# Reading a Mixed Surface: Nanobody Substitutions on RraB

How does a small binder grip a surface that is greasy in one place and charged in the next? The target is the ribonuclease E inhibitor RraB from Duganella, a protein that restrains an RNA-cutting enzyme. Its site offers oily and aromatic side chains (M1, F2, M5, W11, W19), with acidic residues (E60, D89, D92) close by. A binder has to satisfy both characters at once.

The binder is a nanobody, which reaches the target mostly through three loops, CDR1, CDR2 and CDR3. Every structure here is modelled, and whether a change helps or hurts binding is a computed prediction that no experiment has checked. Residues are numbered sequentially along each chain.

Target sequence: MFSNMRKNAPWKVDGPLLWGYFFDGQDRKKLEQLAAELNGKGYGTVGINAQQDKLVLHVEKVETHTPASLDDRDQEFYAVAERYGVFYDGMDVGPAVAPAK

Starting nanobody, the first template: QVQLAESGGGLVQPGGSLRLSCSASGGISYIMIMGWYRQAPGKQRELVASIVNSRSGATNYADSVKGRFTISRDNVEKRVYLEMNNLKPEDTAVYYCNAWRRFVDYWGQGTQVTVSS

Structure prediction before any mutation:
């Protein structure tokens, strides 16, 4: 998983990174409520953006993950999404700062 | 599977401008990082500009293009743009759209930019 980024990414990949988490839904109010719960847990809201047939909530957090902690986070977010009647679409990652590598 | 399509390349005189566009497809809801690399004949591929879909909207530029090139993205359409102004002969290269999704880098087929007097 991380070896491709370490070899090929133009940013530092060890340590804290900017992790993004994405939830899909049809009801903006439910996504806003989910965002508020996650904001209370240290996630920042990037936005709720309309796609062709859904809304996508994007939250972010600077943190360090291992493969095991990513799996744990996925399970947590599948459960949270079910509680709000929305869908957890997964996560992605980028540099914690704007790297000039 | 992410597919990237570039457009907007061409032939332009020194001092001219071009706008590159890249769209991502493949049944995906989001891409967190998109950007542009370029490769001139006989040279290694180099980063030109990148942009992160984040609260800060962080961008990164190669020193050689700062102040002349501007990267932007369409938050709704999974699309990235490169506005290239005051073009110089040394900007001549194949420009590749790049995206990072879930630890994997994806690349377009490239679009030729030629700056010639």
């Amino acid at each position: 998983m991380f070896s491709n980024m370490r070899k090929n990414a133009p940013w530092k990949v060890d340590g804290p990174l900017l992790w993004g988490y994405f939830f899909d839904g049809q009801d903006r109010k439910k996504l806003e409520q989910l965002a508020a719960e996650l904001n209370g847990k240290g996630y920042g809201t990037v936005g709720i953006n309309a796609q062709q047939d859904k809304l996508v909530l994007h939250v972010e957090k600077v943190e360090t993950h291992t493969p095991a902690s990513l799996d744990d986070r996925d399970q947590e977010f599948y459960a949270v999404a079910e509680r709000y009647g929305v869908f957890y679409d997964g996560m992605d990652v980028g540099p914690a700062v704007a790297p000039a590598k | 599977q992410v597919q990237l399509a570039e457009s907007g390349g061409g032939l332009v005189q020194p001092g001219g401008s071009l706008r590159l566009s890249c769209s991502a497809s493949g049944g995906i809801s989001y891409i967190m990082i998109m950007g542009w690399y370029r490769q001139a004949p006989g040279k290694q591929r180099e980063l030109v500009a990148s942009i992160v879909n984040s609260r800060s909207g962080a961008t990164n530029y190669a020193d050689s293009v700062k102040g002349r090139f501007t990267i932007s993205r369409d938050n709704v359409e999974k699309r990235v743009y490169l506005e290239m102004n005051n073009l110089k002969p040394e900007d001549t290269a194949v420009y590749y759209c790049n995206a990072w999704r879930r630890f994997v880098d994806y690349w377009g087929q490239g679009t030729q930019v030629t700056v010639s007097s």

## W100V, R101A and R102H

This design changes three neighbours in CDR3. In the template, W100 packs against the target's M5, N8, A9 and W11, R101 makes only slight contact with D92, and R102 hydrogen-bonds to D92 through its backbone. Does the trio improve complementarity at the interface with the target?

No, binding is predicted to worsen by a wide margin, so the template stays. The model finds no placement it trusts, so there are no new contacts to read. Losing the broad aromatic surface of W100 may contribute, but the three substitutions can't be separated.

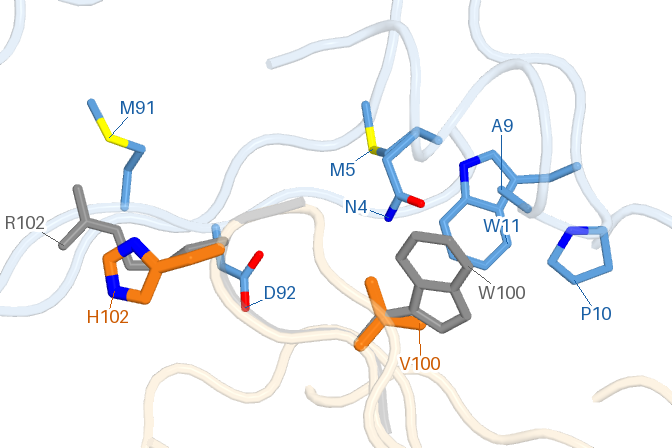
W100V and R102H laid onto the earlier design's pose, with old side chains gray, new ones orange and target residues, including M5, W11 and D92, blue. In every panel, a dashed line is a polar contact in that particular model; only those that persist from model to model count as bonds in the text.

## I33M and D105I

I33, in CDR1, packs on the target's W11, G94 and P95. D105, in CDR3, hydrogen-bonds to N4. Gain, loss or no change from replacing both?

A gain, by prediction, and both substitutions carry forward into the template. M33 still packs on W11 and P95, while I105 gives up the bond to N4 and packs on N8. Elsewhere, the binder's Y30 gains a hydrogen bond to D92. Long, flexible methionine may suit the oily W11 and P95, though this pair alone can't say which substitution helps.

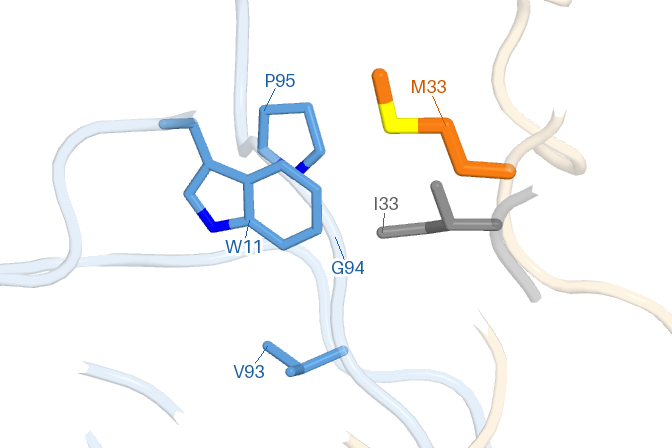
I33M beside the target's W11, V93, G94 and P95.

## V52I

V52 sits in CDR2 and packs on the target's P95. Isoleucine is the same kind of side chain, one carbon larger. What is V52I likely to do to binding?

Likely nothing: the prediction is about level, and the template keeps V52. I52 reaches L18 and G94 as well as P95, but the binder's I105 stops packing on N8. The local gain and the distant loss may roughly cancel.

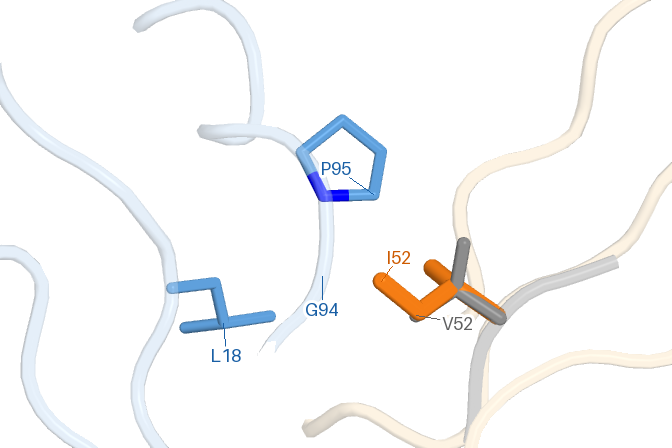
V52I beside the target's L18, G94 and P95.

## M32A and I105V

M32, in CDR1, packs on the target's L18, D92 and V93. I105 packs on N8. Both become smaller here. Does the variant still hold onto the target as well as before?

No, it is predicted to hold on far less well, and the template is unchanged. The model offers no dependable pose. Alanine has much less oily surface than methionine, which may matter beside L18 and V93, but I105V changes too and the blame can't be assigned.

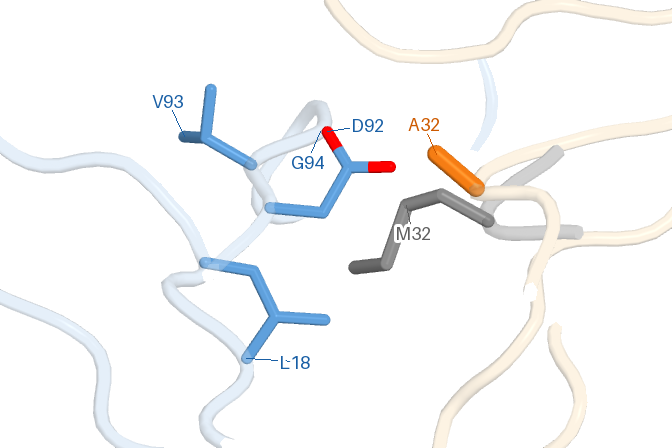
M32A beside the target's L18, D92, V93 and G94.

## R102M

In the current template, R102 does more than at the start. Its side chain forms a salt bridge with the target's D89 and hydrogen-bonds to that residue's backbone, while its own backbone bonds to D92. Is binding to the target preserved when methionine replaces it?

No, the prediction is reduced binding, and R102 stays. M102 keeps the backbone bond to D92 and packs on that residue, but both links to D89 are gone. The likely reason is charge: methionine can't pair with an acid.

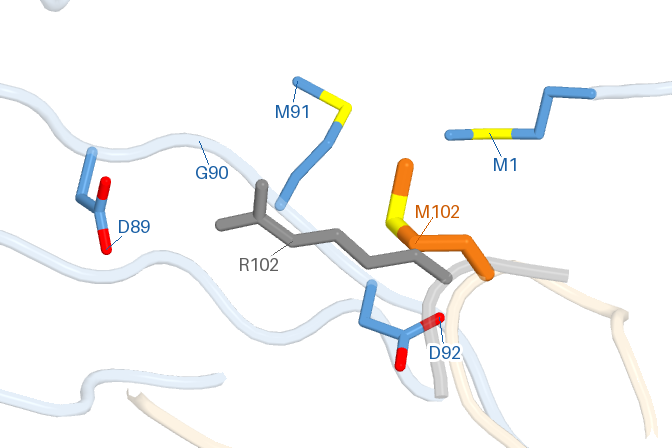
R102M beside the target's M1, D89, G90, M91 and D92.

## R102N

Asparagine is polar, unlike methionine, but it is shorter than arginine and uncharged. The template's R102 has the same contacts with D89 and D92 as before. Does R102N compromise binding relative to the template?

Yes, the model expects it to, and the substitution is dropped. Only the backbone bond to D92 survives. Polarity without charge apparently doesn't replace the salt bridge to D89, which fits the methionine result.

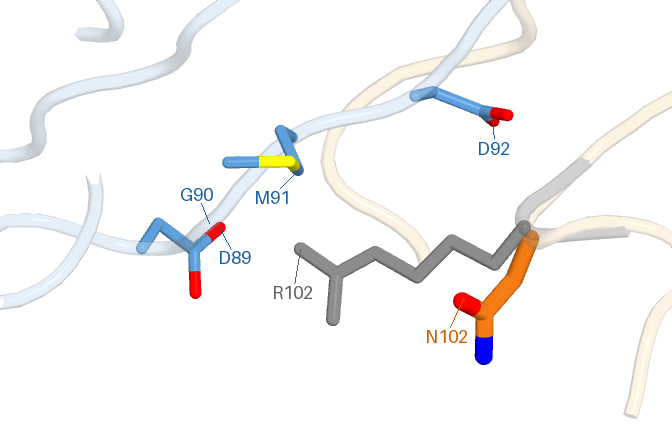
R102N beside the target's D89, G90, M91 and D92.

## S54I and R55N

These neighbours sit in CDR2. S54 makes only slight contact with the target's L18, V46 and E60. R55 packs on G44, T45, V46 and E60, and its backbone hydrogen-bonds to E60. Does the pair improve complementarity at the interface?

No, binding is predicted to be much worse, and neither is kept. I54 packs on L18, but N55 has no steady contact with the target. The short asparagine may be unable to cover what arginine covered, though S54I could share the blame.

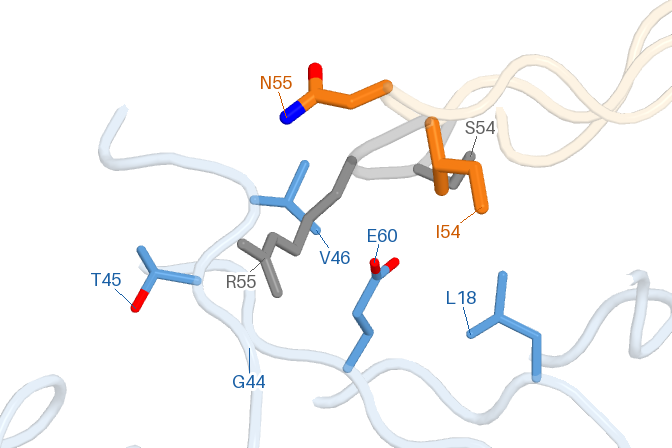
S54I and R55N beside the target's L18, G44, T45, V46 and E60.

## Y30P and F103L

Y30, in CDR1, packs on the target's F22 and D92 and hydrogen-bonds to D92. F103, in CDR3, packs on M1, M5 and V93, with a backbone bond to N8. Gain, loss or no change?

No change of note is predicted, and the template keeps both aromatics. P30 still packs on F22 and adds V56; L103 still packs on M1 and M5. Meanwhile the binder's R102 gains contacts with M91 and D92. Enough oily contact may remain to offset what is lost.

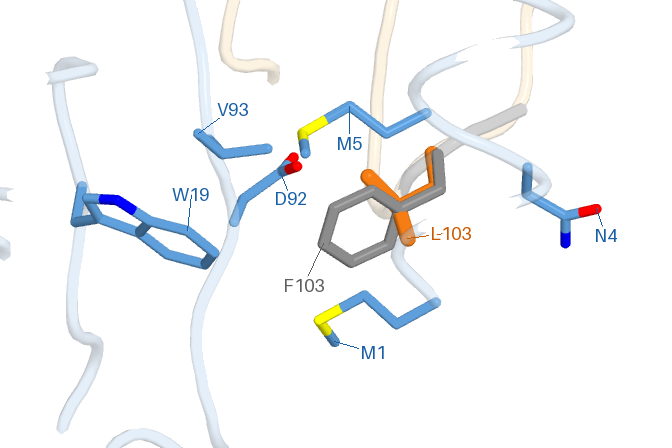
F103L beside the target's M1, N4, M5, W19, D92 and V93.

## M33W

This design makes a single substitution. M33 packs on the target's W11 and P95, and tryptophan brings a large, flat aromatic surface. What is M33W likely to do to binding?

Likely enhance it, so W33 joins the template. It packs on P10 as well as W11 and P95. The larger aromatic face probably suits this cluster of tryptophan and prolines. Y30 also shifts its hydrogen bonds from D92 to D24 and K54.

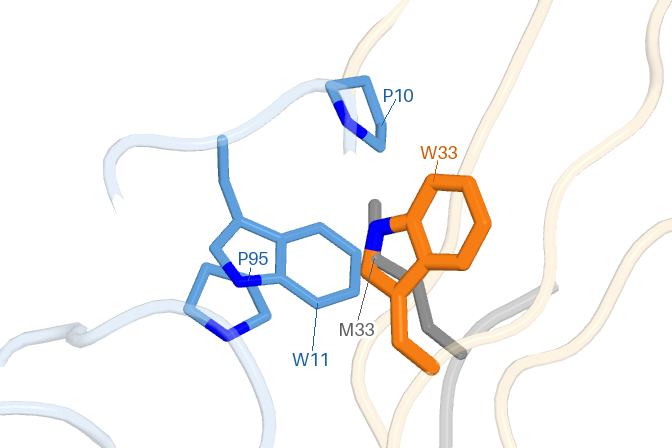
M33W beside the target's P10, W11 and P95.

## Y30G and R102Y

Y30 now packs on the target's F22, V56 and D89 and hydrogen-bonds to D24, K54 and D89. R102 hydrogen-bonds to the backbone of D89, and its own backbone to D92. Does the variant with both replaced still hold onto the target as well as before?

No, it is predicted to hold on less well, and the template stands. G30 makes only faint contact with F22 and D92, and Y102 keeps just the backbone bond. Glycine has no side chain to offer, and tyrosine has no positive charge; either could explain the drop.

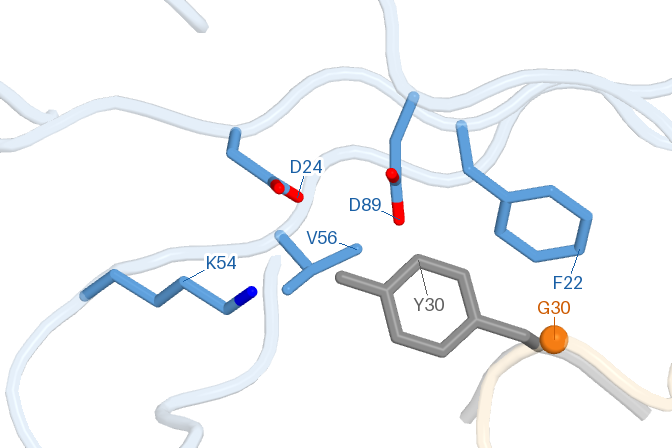
Y30G beside the target's F22, D24, K54, V56 and D89.

## S29G, F103L and V104I

S29 hydrogen-bonds to the target's Q51. F103 packs on F2, M5, W19 and V93, with a backbone bond to N4. V104 only grazes N4. Is binding to the target preserved in this triple variant?

No, it is sharply reduced in the prediction, and nothing carries forward. L103 now packs on D92 and V93, leaving F2, M5 and W19, while G29 loses its bond to Q51. Leucine may fill that oily pocket less well than phenylalanine, but F103L was tolerated alongside Y30P, so it can't be singled out.

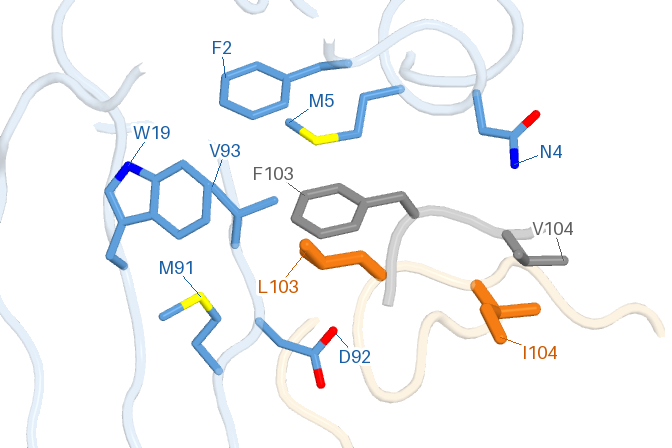
F103L and V104I beside the target's F2, N4, M5, W19, M91, D92 and V93.

## Y30L, V52F and S56A

Y30 keeps the packing and hydrogen bonds just described, V52 packs on the target's P95, and S56 lightly touches V97, A98 and A100. Does this trio compromise binding relative to the template?

Yes, severely, according to the model, and the template is unchanged. L30 still packs on F22 and V56 but makes no hydrogen bonds, as an oily side chain can't. F52 actually gains contacts, with L18 and G94, so contacts alone don't explain so large a loss.

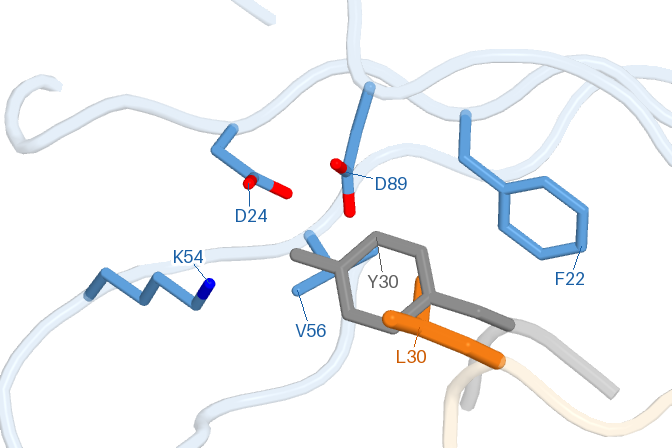
Y30L beside the target's F22, D24, K54, V56 and D89.

## W33I, N53G and R55I

W33 packs on the target's P10, W11 and P95, and N53 on H58. R55 packs on G44, T45, V46 and E60, with both a salt bridge and a backbone bond to E60. Does replacing all three improve complementarity?

No, binding is predicted to become far worse, and all three are rejected. The whole pose shifts. I33 keeps W11 but loses P10 and P95, and I55 keeps its packing and backbone bond but not the salt bridge. Isoleucine carries no charge to pair with E60, which may be part of the cost.

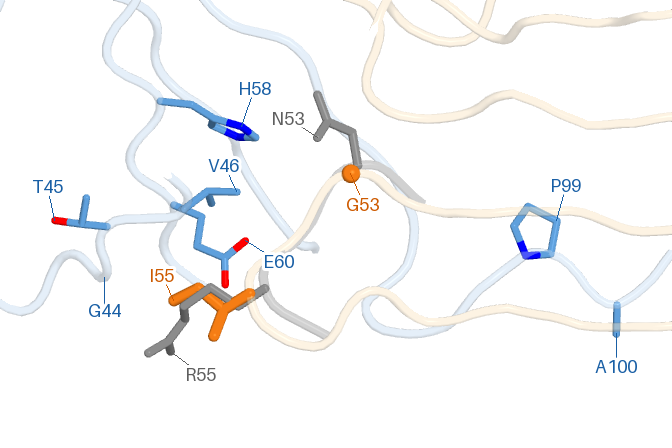
N53G and R55I beside the target's G44, T45, V46, H58, E60, P99 and A100.

## W33I

Here W33I stands alone on the same template, where W33 packs on the target's P10, W11 and P95. Gain, loss or no change?

A loss, by prediction, so W33 stays. I33 still packs on W11 and P95 but not P10, and the binder's L47 and V52 also lose their proline contacts. The smaller, non-aromatic side chain probably covers this patch less well. The drop is milder than for the triple, so N53G and R55I together appear to add harm.

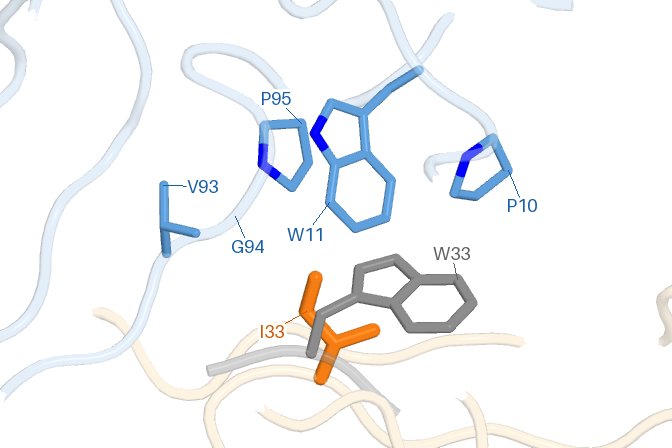
W33I beside the target's P10, W11, V93, G94 and P95.

## Y30R and S54G

Y30 packs on the target's F22, V56 and D89 and hydrogen-bonds to D24, K54 and D89. S54 makes only light contact. What is this pair likely to do to binding?

Likely nothing: the prediction is about level, and the template doesn't change. R30 keeps F22 and V56 and forms salt bridges with D24 and D89, but it also lies near K54, another positive charge. Attraction and repulsion may offset each other.

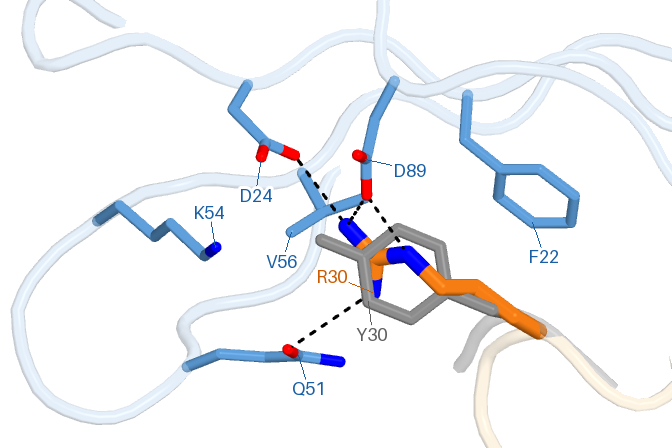
Y30R beside the target's F22, D24, Q51, K54, V56 and D89.

## Y30M, S54H and R101T

Y30 and S54 have the contacts just described, and R101 forms a salt bridge with the target's D92. Does the variant still hold onto the target as well as before?

No, it is predicted to hold on far less well, and the template remains. No reliable pose emerges, so the new contacts are unknown. Threonine can't replace the charge R101 offers D92, which may matter, but three changes arrive together.

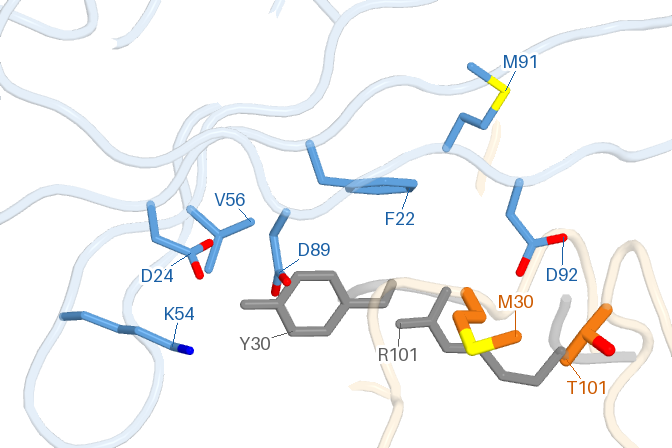
Y30M and R101T laid onto the earlier design's pose, beside the target's F22, D24, K54, V56, D89, M91 and D92.

## Y30R, S54G and I105D

The level pair returns with a third substitution. I105 only grazes the target's N4, while Y30 and S54 are as before. Is binding to the target preserved?

Preserved and improved, by prediction, and all three enter the template. R30 packs on F22 and forms a salt bridge with D89, and D105 hydrogen-bonds to N4. Since the other two changes alone were level, I105D appears to make the difference, probably because a polar side chain suits N4. It also restores the starting residue, which suggests that the early gain with I33M didn't depend on D105I.

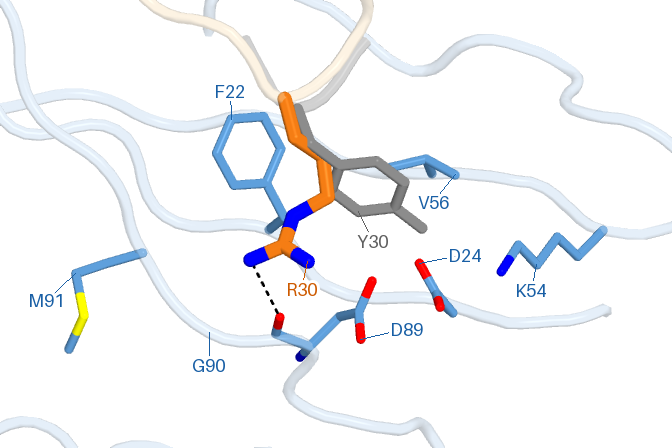
Y30R beside the target's F22, D24, K54, V56, D89, G90 and M91.

## The design that remains

The last template is the overall best, and it is predicted to bind far better than the start. It differs from the starting nanobody by Y30R, I33W and S54G.

Final nanobody: QVQLAESGGGLVQPGGSLRLSCSASGGISRIMWMGWYRQAPGKQRELVASIVNGRSGATNYADSVKGRFTISRDNVEKRVYLEMNNLKPEDTAVYYCNAWRRFVDYWGQGTQVTVSS

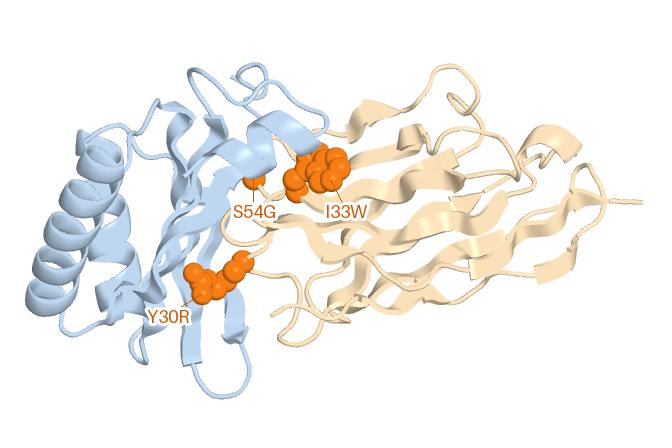
The whole final complex, with the target pale blue, the binder pale orange and the side chains that differ from the start as orange spheres.

## What this target wants from a binder

The predictions favor a large aromatic at binder position 33, against the target's P10, W11 and P95. This is the clearest lesson, since tryptophan gains over methionine and loses when cut to isoleucine, each time alone. They also favor arginine at 102: every replacement tried there fares worse, two of them as single changes, even though its side-chain link to D89 isn't present in every model.

Position 105 seems to want a polar partner for N4. Position 30 accepts arginine, which can pair with D89, and proline is tolerated beside F103L; glycine, leucine and methionine appear only in losing combinations. At 52, valine and isoleucine are about equal.

W100, M32 and F103 supply oily contact in the final model, and R55 and R101 meet E60 and D92. Keeping them is the cautious choice, but their replacements were tested only in combinations, and F103L was once tolerated. What the predictions advise against is shrinking the aromatic at 33, removing the positive charge at 102, or changing several contact residues at once.